The surface that the binder covered on its target, a DUF4065 domain-containing protein from Lachnospiraceae, was largely helical and mixed nonpolar side chains with charged ones. The binder was an antibody Fv, its VH and VL chains each numbered sequentially. Binding was never measured, and all structures and outcomes here came from computational prediction.

Target sequence: MYSALDVSKYIIKRCNETGYTISNLKLQKILYFVQAEFLVCTGRVCFPENIQAWDFGPVVPEVYHRYKVYGSANIPYVRMGCGVRISSRDRELMNGIIDECSQYSASRLVEITHNQDPWRNAYRPYMDNVITPESIKRYFGEE

Starting binder: VH: EVQLVESGGGLVQPGGSLRLSCAASGFTSDGGRMDWVRQAPGKGLEWVADVNMDTGKEIYNQRFKGRFTLSVDRSKNTLYLQMNSLRAEDTAVYYCARSPLPAMHMKYWGQGTLVTVSS VL: DIQMTQSPSSLSASVGDRVTITCKASQDVSFYLAWYQQKPGKAPKLLIYSADRLQTGVPSRFSGSGSGTDFTLTISSLQPEDFATYYCQQNRSYPYTFGQGTKVEIK

Structure prediction before any mutation:
Amino acid sequence: MYSALDVSKYIIKRCNETGYTISNLKLQKILYFVQAEFLVCTGRVCFPENIQAWDFGPVVPEVYHRYKVYGSANIPYVRMGCGVRISSRDRELMNGIIDECSQYSASRLVEITHNQDPWRNAYRPYMDNVITPESIKRYFGEE
Amino acid sequence: EVQLVESGGGLVQPGGSLRLSCAASGFTSDGGRMDWVRQAPGKGLEWVADVNMDTGKEIYNQRFKGRFTLSVDRSKNTLYLQMNSLRAEDTAVYYCARSPLPAMHMKYWGQGTLVTVSS
Amino acid sequence: DIQMTQSPSSLSASVGDRVTITCKASQDVSFYLAWYQQKPGKAPKLLIYSADRLQTGVPSRFSGSGSGTDFTLTISSLQPEDFATYYCQQNRSYPYTFGQGTKVEIK
Repeated sequence: MYSALDVSKYIIKRCNETGYTISNLKLQKILYFVQAEFLVCTGRVCFPENIQAWDFGPVVPEVYHRYKVYGSANIPYVRMGCGVRISSRDRELMNGIIDECSQYSASRLVEITHNQDPWRNAYRPYMDNVITPESIKRYFGEE
Repeated sequence: EVQLVESGGGLVQPGGSLRLSCAASGFTSDGGRMDWVRQAPGKGLEWVADVNMDTGKEIYNQRFKGRFTLSVDRSKNTLYLQMNSLRAEDTAVYYCARSPLPAMHMKYWGQGTLVTVSS
Repeated sequence: DIQMTQSPSSLSASVGDRVTITCKASQDVSFYLAWYQQKPGKAPKLLIYSADRLQTGVPSRFSGSGSGTDFTLTISSLQPEDFATYYCQQNRSYPYTFGQGTKVEIK
């Protein structure tokens, strides 16, 4: 289990190394699909921080606020902290999601999440409802 | 409920053409890929091609290059396989499969449509 | 193309037996390997993905192991409904390729 900020740094690093664009909005969607893949594949969360249902889809608030300084622009390379180790197996899992999601625009990923039950069932205007790991696992694991 | 329904199979002479369809229902805008996989009678599985349903990016098994062509009708959520210059060895059951986000594996399969290429 | 070789091509076993099927890739496929079950006249059914991850709804008697080039599907206690043909498939590199299949028959 890793912090959402460390997972975010890994995502940003891979995107910049491979020539994929990565904005704060896209980062949030990739974090969501990484969490979903971990829940389905391992039964456990990748990161413990809550994912909330916002207007533009699932968001990890701590990560959103860390990178909001870049607005809609590409997030530049960020250095991984000393001693941060993501296992070889978990890196392969993350890379698969990063590579696939990078084929989509941020706005298209938002639209996809809007059409899936975890966001749809949690979202209420003017509220920051949590998209629970159980709702994610139920939706993606049952289909 | 996710469902994939193939159609368009049948008997065709060598050198002929067929167009297969795969209609997907039970999901609409959840992204992912769709694949064609075939199985000759009494034989194993062979991957034919896939497409990202959103971007339209197509990747083909080189064995079929120039003869088989994918196309997508996003309004009907339907994948097509145009098969030209058919040969006896193309006789197979053709399956459609789907790999929705985030799972990157052929999770949903149709029941297949039989193509027979014979004189 | 990455060649996938399954062993054995067929086997006979009794209900309750432990069954092991192997799959060897001609090149490193990391963990990008899936196992499918197919019964006569039916479409393949995904059992295992990412080498060792059980698809939802698949009984826990099925398990996968391995990475790189050598992979194993194990059925810990064979049941009557498990008599089928099993295929491995790599999805690391295009074209995706399947093994030739292993037919599991009643003894």

The starting binder, which served as the initial lead, placed VH CDR-H3 against target F33, E37, E100, Y104 and F140. CDR-H1 and CDR-H2 met the target from E100 to R108, while VL lay against target C41, R89, E92 and L93.

The first design combined VH D30N with VH K107V. D30, in CDR-H1, only grazed target I112 and Q116, whereas K107, in CDR-H3, lay against target E143 and hydrogen-bonded to the backbone there and at F140. As far as predicted binding went, the pair was highly detrimental. No reliable pose emerged. Valine cannot reproduce lysine's reach or side-chain hydrogen bonds, which may explain the loss, but neither edit was tested alone.

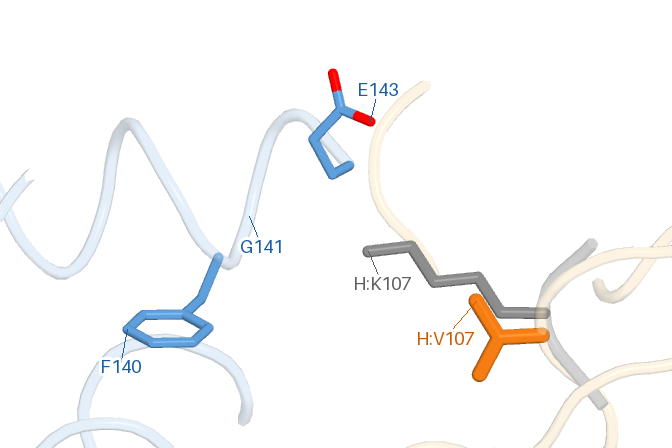
VH K107V laid onto the earlier design's pose near target F140, G141 and E143, with the old side chain gray, the new one orange and target residues blue. Here and below, any dashes link polar atoms that lie close in one sampled model; the text counts only contacts that most of the models share.

VH L101V shortened a CDR-H3 leucine that rested on target E100 and Y104. When this variant was examined, the result was a large predicted loss relative to the current lead. The complex could not be modelled with confidence. Valine is also nonpolar but branches closer to the backbone, so the position probably needed leucine's length or shape.

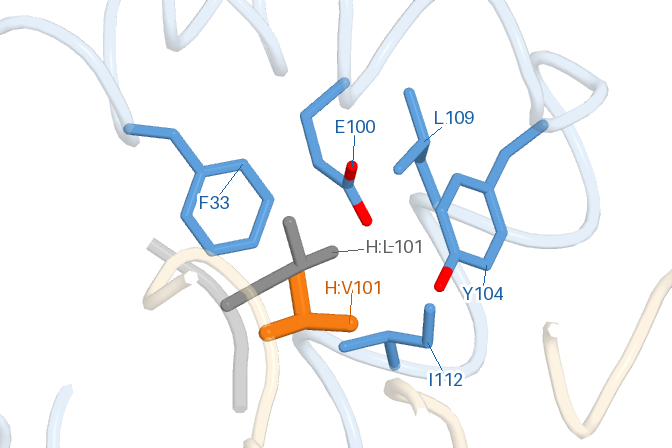
VH L101V among target F33, E100, Y104, L109 and I112.

The next design paired VH S29D in CDR-H1 with VH T55V in CDR-H2. S29 had only marginal contact with target R108, E111, I112 and N115, and T55 sat against target Q103. With both edits in place, predicted binding was stronger, and this design became the current lead. D29 formed a salt bridge with target R108, while V55 kept the contact with Q103. Elsewhere, VL R53 gained packing against target T42 and hydrogen bonds to the backbone of C41 and T42. The new charge pair was a plausible cause, although the credit could not be divided between the edits.

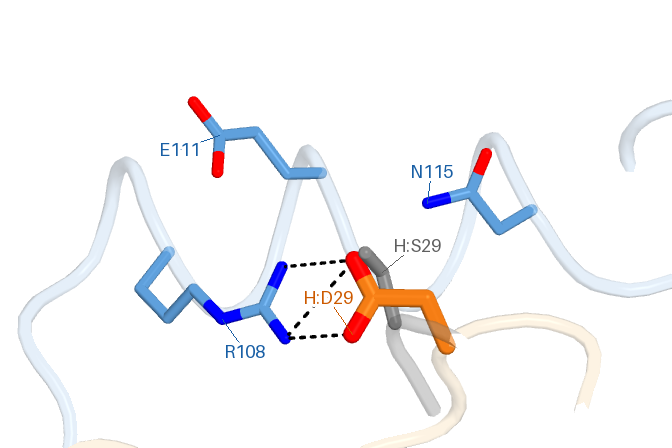
VH S29D beside target R108, E111 and N115.

VH G31N added a side chain where CDR-H1 skimmed target Y104, R108 and I112. Given this edit, the binder was expected to bind far worse than the current lead. Its placement became uncertain. The glycine's sparse contacts did not explain this, but asparagine may have crowded the interface or altered the loop's shape.

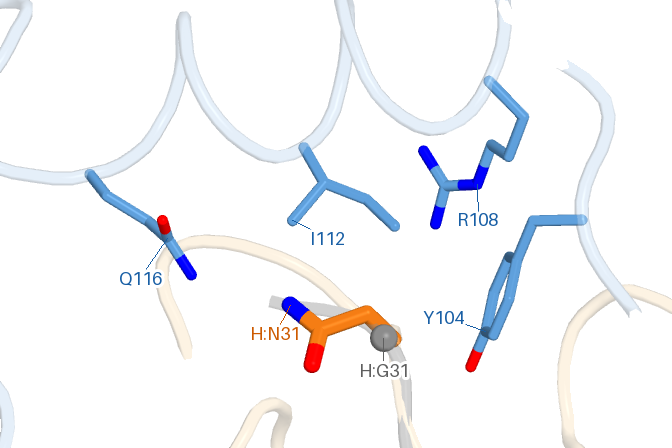
VH G31N near target Y104, R108, I112 and Q116.

VH R33Q replaced a CDR-H1 arginine that lay along target E100, formed a salt bridge with it and hydrogen-bonded to target Q103. For predicted binding, the edit was severely detrimental. The prediction gave no dependable complex. Glutamine can still form hydrogen bonds but is shorter and uncharged, which suggested that E100 needed a long, positive partner.

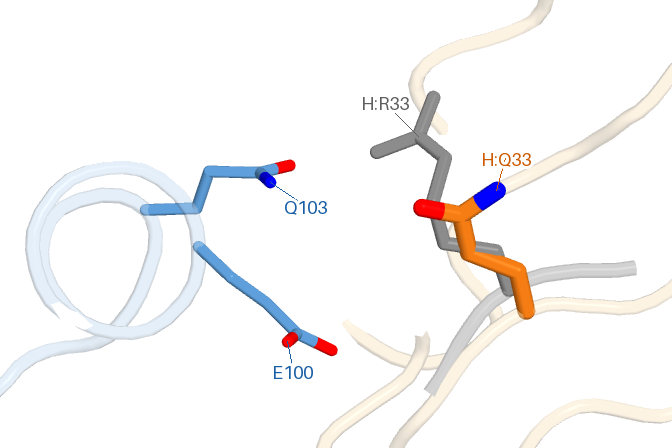
VH R33Q opposite target E100 and Q103.

VH P102R and VL R53M were introduced together. P102, in CDR-H3, touched target F33 and F140, while R53, in CDR-L2, lay against target C41 and T42 and hydrogen-bonded to the backbone from V40 to T42. Modelling of this variant showed a large loss of binding relative to the current lead. No trustworthy arrangement was found. Either edit could have been responsible, since one pushed a bulky charge toward aromatic rings and the other removed a hydrogen-bonding side chain.

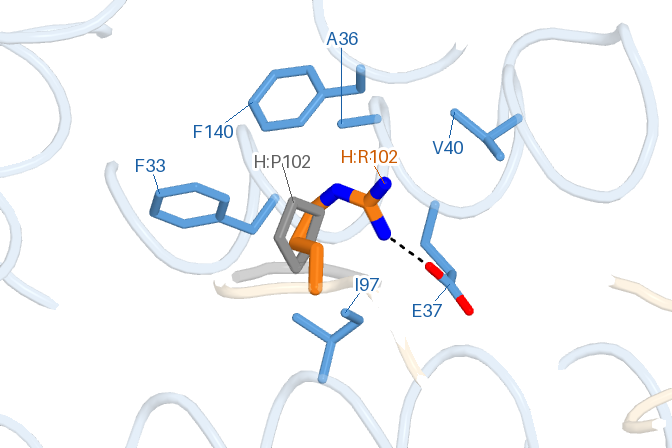
VH P102R among target F33, A36, E37, V40, I97 and F140.

VH P102G, on its own, removed the proline ring that met target F33 and F140. With glycine in place, computed binding was weaker than for the current lead. G102 hardly reached either phenylalanine, and a new hydrogen bond from VH D30 to target Y139 evidently did not compensate. Lost nonpolar contact and a looser loop were both likely costs.

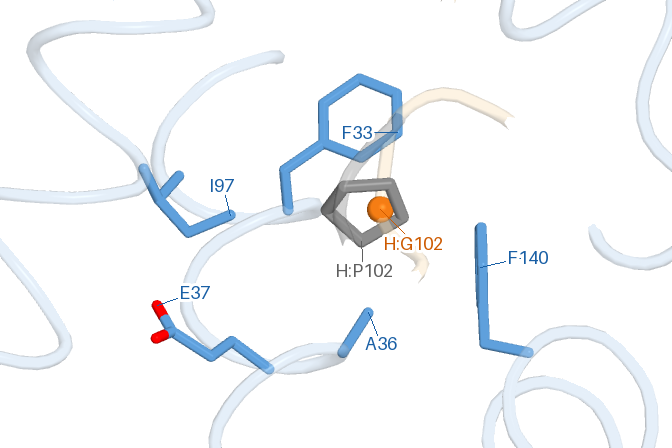
VH P102G with target F33, A36, E37, I97 and F140.

VH P102A put a methyl group in place of the same ring against target F33 and F140. This binder was likewise predicted to bind worse than the current lead. A102 retained only the contact with F140. VH N52 gained a hydrogen bond to target E100, but VH L101 left target Y104, VH D29 approached the like-charged target E111, and VL lost hydrogen bonds to the target backbone at C41 and E92. Alanine, like glycine, seemed too small for the site.

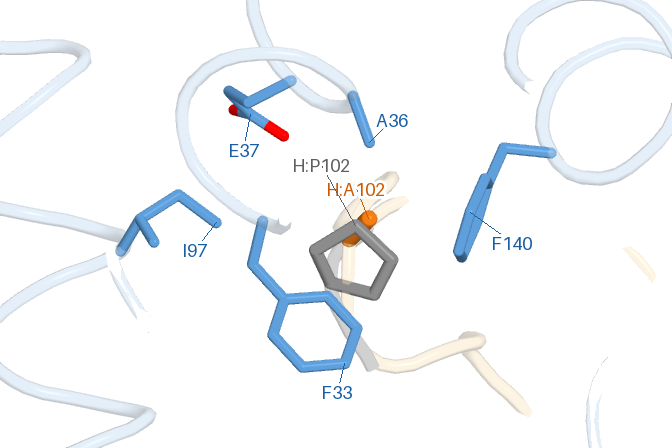
VH P102A with target F33, A36, E37, I97 and F140.

VH G32D changed a CDR-H1 glycine whose backbone hydrogen-bonded to target Y104. In terms of modelled binding, the edit was strongly detrimental. The binder had no well-defined position on the target. A backbone approaching this closely probably left little room for a side chain, especially a charged one.

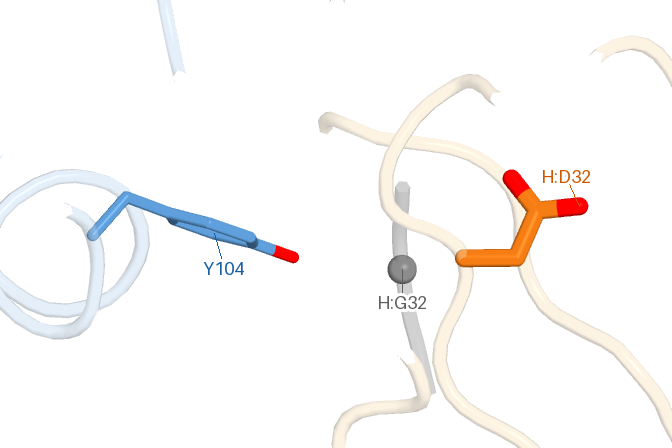
VH G32D next to target Y104.

VL S30R lengthened a CDR-L1 residue that just brushed target E92. The computed result for this variant was a loss of binding relative to the current lead. R30 lay against E92 without forming a salt bridge. Meanwhile, VL Y32 lost its packing and hydrogen bond with E92, and VL F31 lost contact with target L93. The arginine apparently disturbed its neighbours more than it contributed, despite its complementary charge.

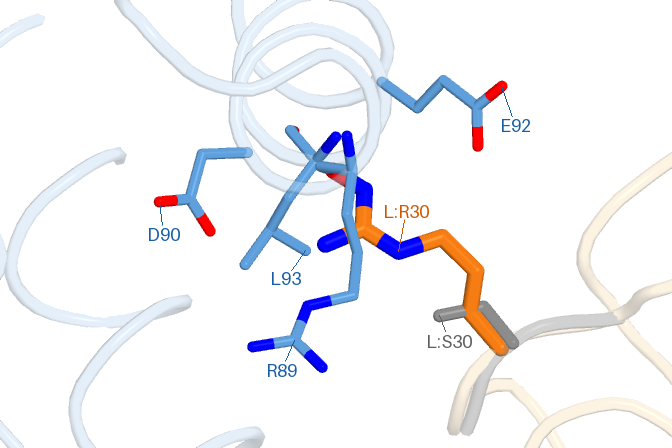
VL S30R, with the old binder laid onto the new pose, near target R89, D90, E92 and L93.

VH M104Y exchanged a CDR-H3 methionine that rested on target G96 and E100. With tyrosine in place, predicted binding was weaker than for the current lead. The new side chain met target E37 and I97 instead, and VL Y49 lost a hydrogen bond to the backbone of target V40. The rigid ring presumably could not settle where the flexible methionine had.

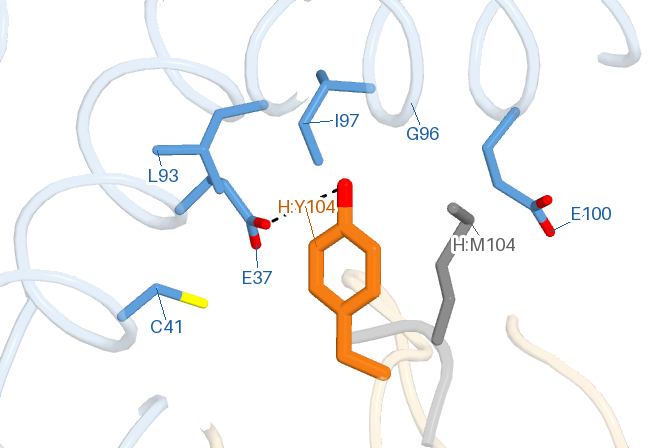
VH M104Y among target E37, C41, L93, G96, I97 and E100.

VL F31I replaced a CDR-L1 phenylalanine lying against target R89, E92 and L93. Given isoleucine, the binder was expected to bind better, and the edit was carried into the current lead. I31 touched the same residues. VL R92 lost a salt bridge with target E92, VL R53 a hydrogen bond to the target T42 backbone, and VH K107 its packing on target E143. The contacts therefore did not explain the gain, though a smaller nonpolar group may have fitted more easily.

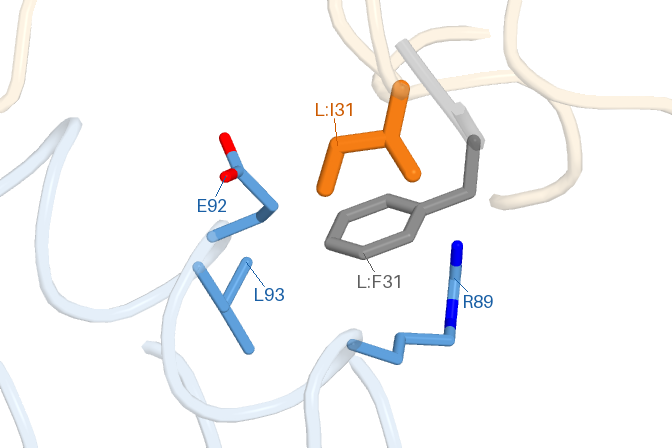
VL F31I against target R89, E92 and L93.

VH P102V returned to the CDR-H3 proline, which in the current lead rested on target I97. As far as predicted binding went, the edit was highly beneficial, and this design became the current lead. V102 packed against target F33, A36, V40 and F140. Its neighbour VH A103 gained contact with target V40 and a backbone hydrogen bond to target E37, and VH N52 hydrogen-bonded to target E100, although VL D52 lost its salt bridge with target R89. Valine's branched side chain probably filled a nonpolar site that glycine and alanine could not, and removing the proline ring may have let the loop settle closer.

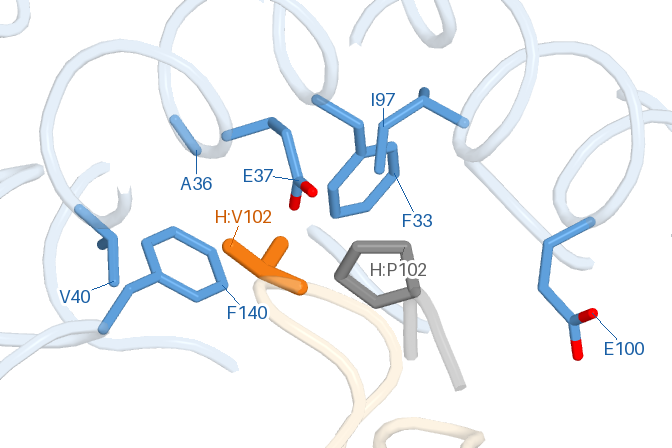
VH P102V among target F33, A36, E37, V40, I97, E100 and F140.

VH Y108I replaced a CDR-H3 tyrosine that hydrogen-bonded to the backbone of target E143. Predicted binding for this variant was about level with the current lead, which was retained. I108 made no persistent contact with the target. The hydrogen bond, at the target's possibly mobile C-terminus, thus appeared to contribute little.

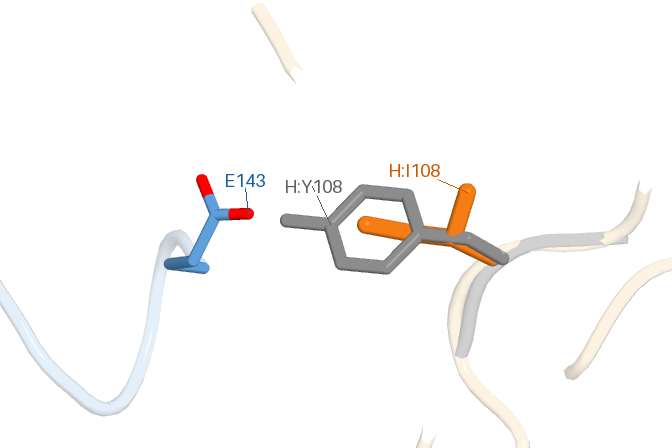
VH Y108I near target E143.

The best design carried VH S29D, T55V and P102V together with VL F31I. It had a confidently modelled interface and was predicted to bind far better than the starting binder.

Final binder: VH: EVQLVESGGGLVQPGGSLRLSCAASGFTDDGGRMDWVRQAPGKGLEWVADVNMDVGKEIYNQRFKGRFTLSVDRSKNTLYLQMNSLRAEDTAVYYCARSPLVAMHMKYWGQGTLVTVSS VL: DIQMTQSPSSLSASVGDRVTITCKASQDVSIYLAWYQQKPGKAPKLLIYSADRLQTGVPSRFSGSGSGTDFTLTISSLQPEDFATYYCQQNRSYPYTFGQGTKVEIK

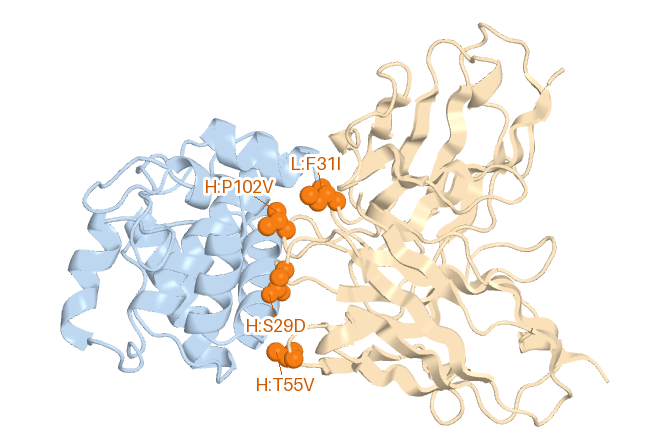
The whole final complex, with the target pale blue, the binder pale orange and side chains that differ from the start shown as orange spheres.

On this target, the predictions favored a nonpolar CDR-H3 core flanked by matched charges. The core called for valine at VH 102 against target F33, A36, V40 and F140, leucine at VH 101 against target F33 and Y104, and flexible methionine at VH 104 beside target E100. Around it, arginine at VH 33 paired with target E100, and aspartates at VH 29 and 54 paired with target R108, though D29 arrived together with V55 and D54 was never varied. Glycine was preferred at VH 31 and 32, and isoleucine over phenylalanine at VL 31.

The predictions argued against shrinking VH 101 or 102, neutralizing VH 33, crowding the CDR-H1 glycines, or placing tyrosine at VH 104 or arginine at VL 30. VH K107 and VL R53, which hydrogen-bonded to the target backbone, seemed worth keeping, although each was replaced only alongside another edit. VH 108 tolerated the loss of its hydrogen bond.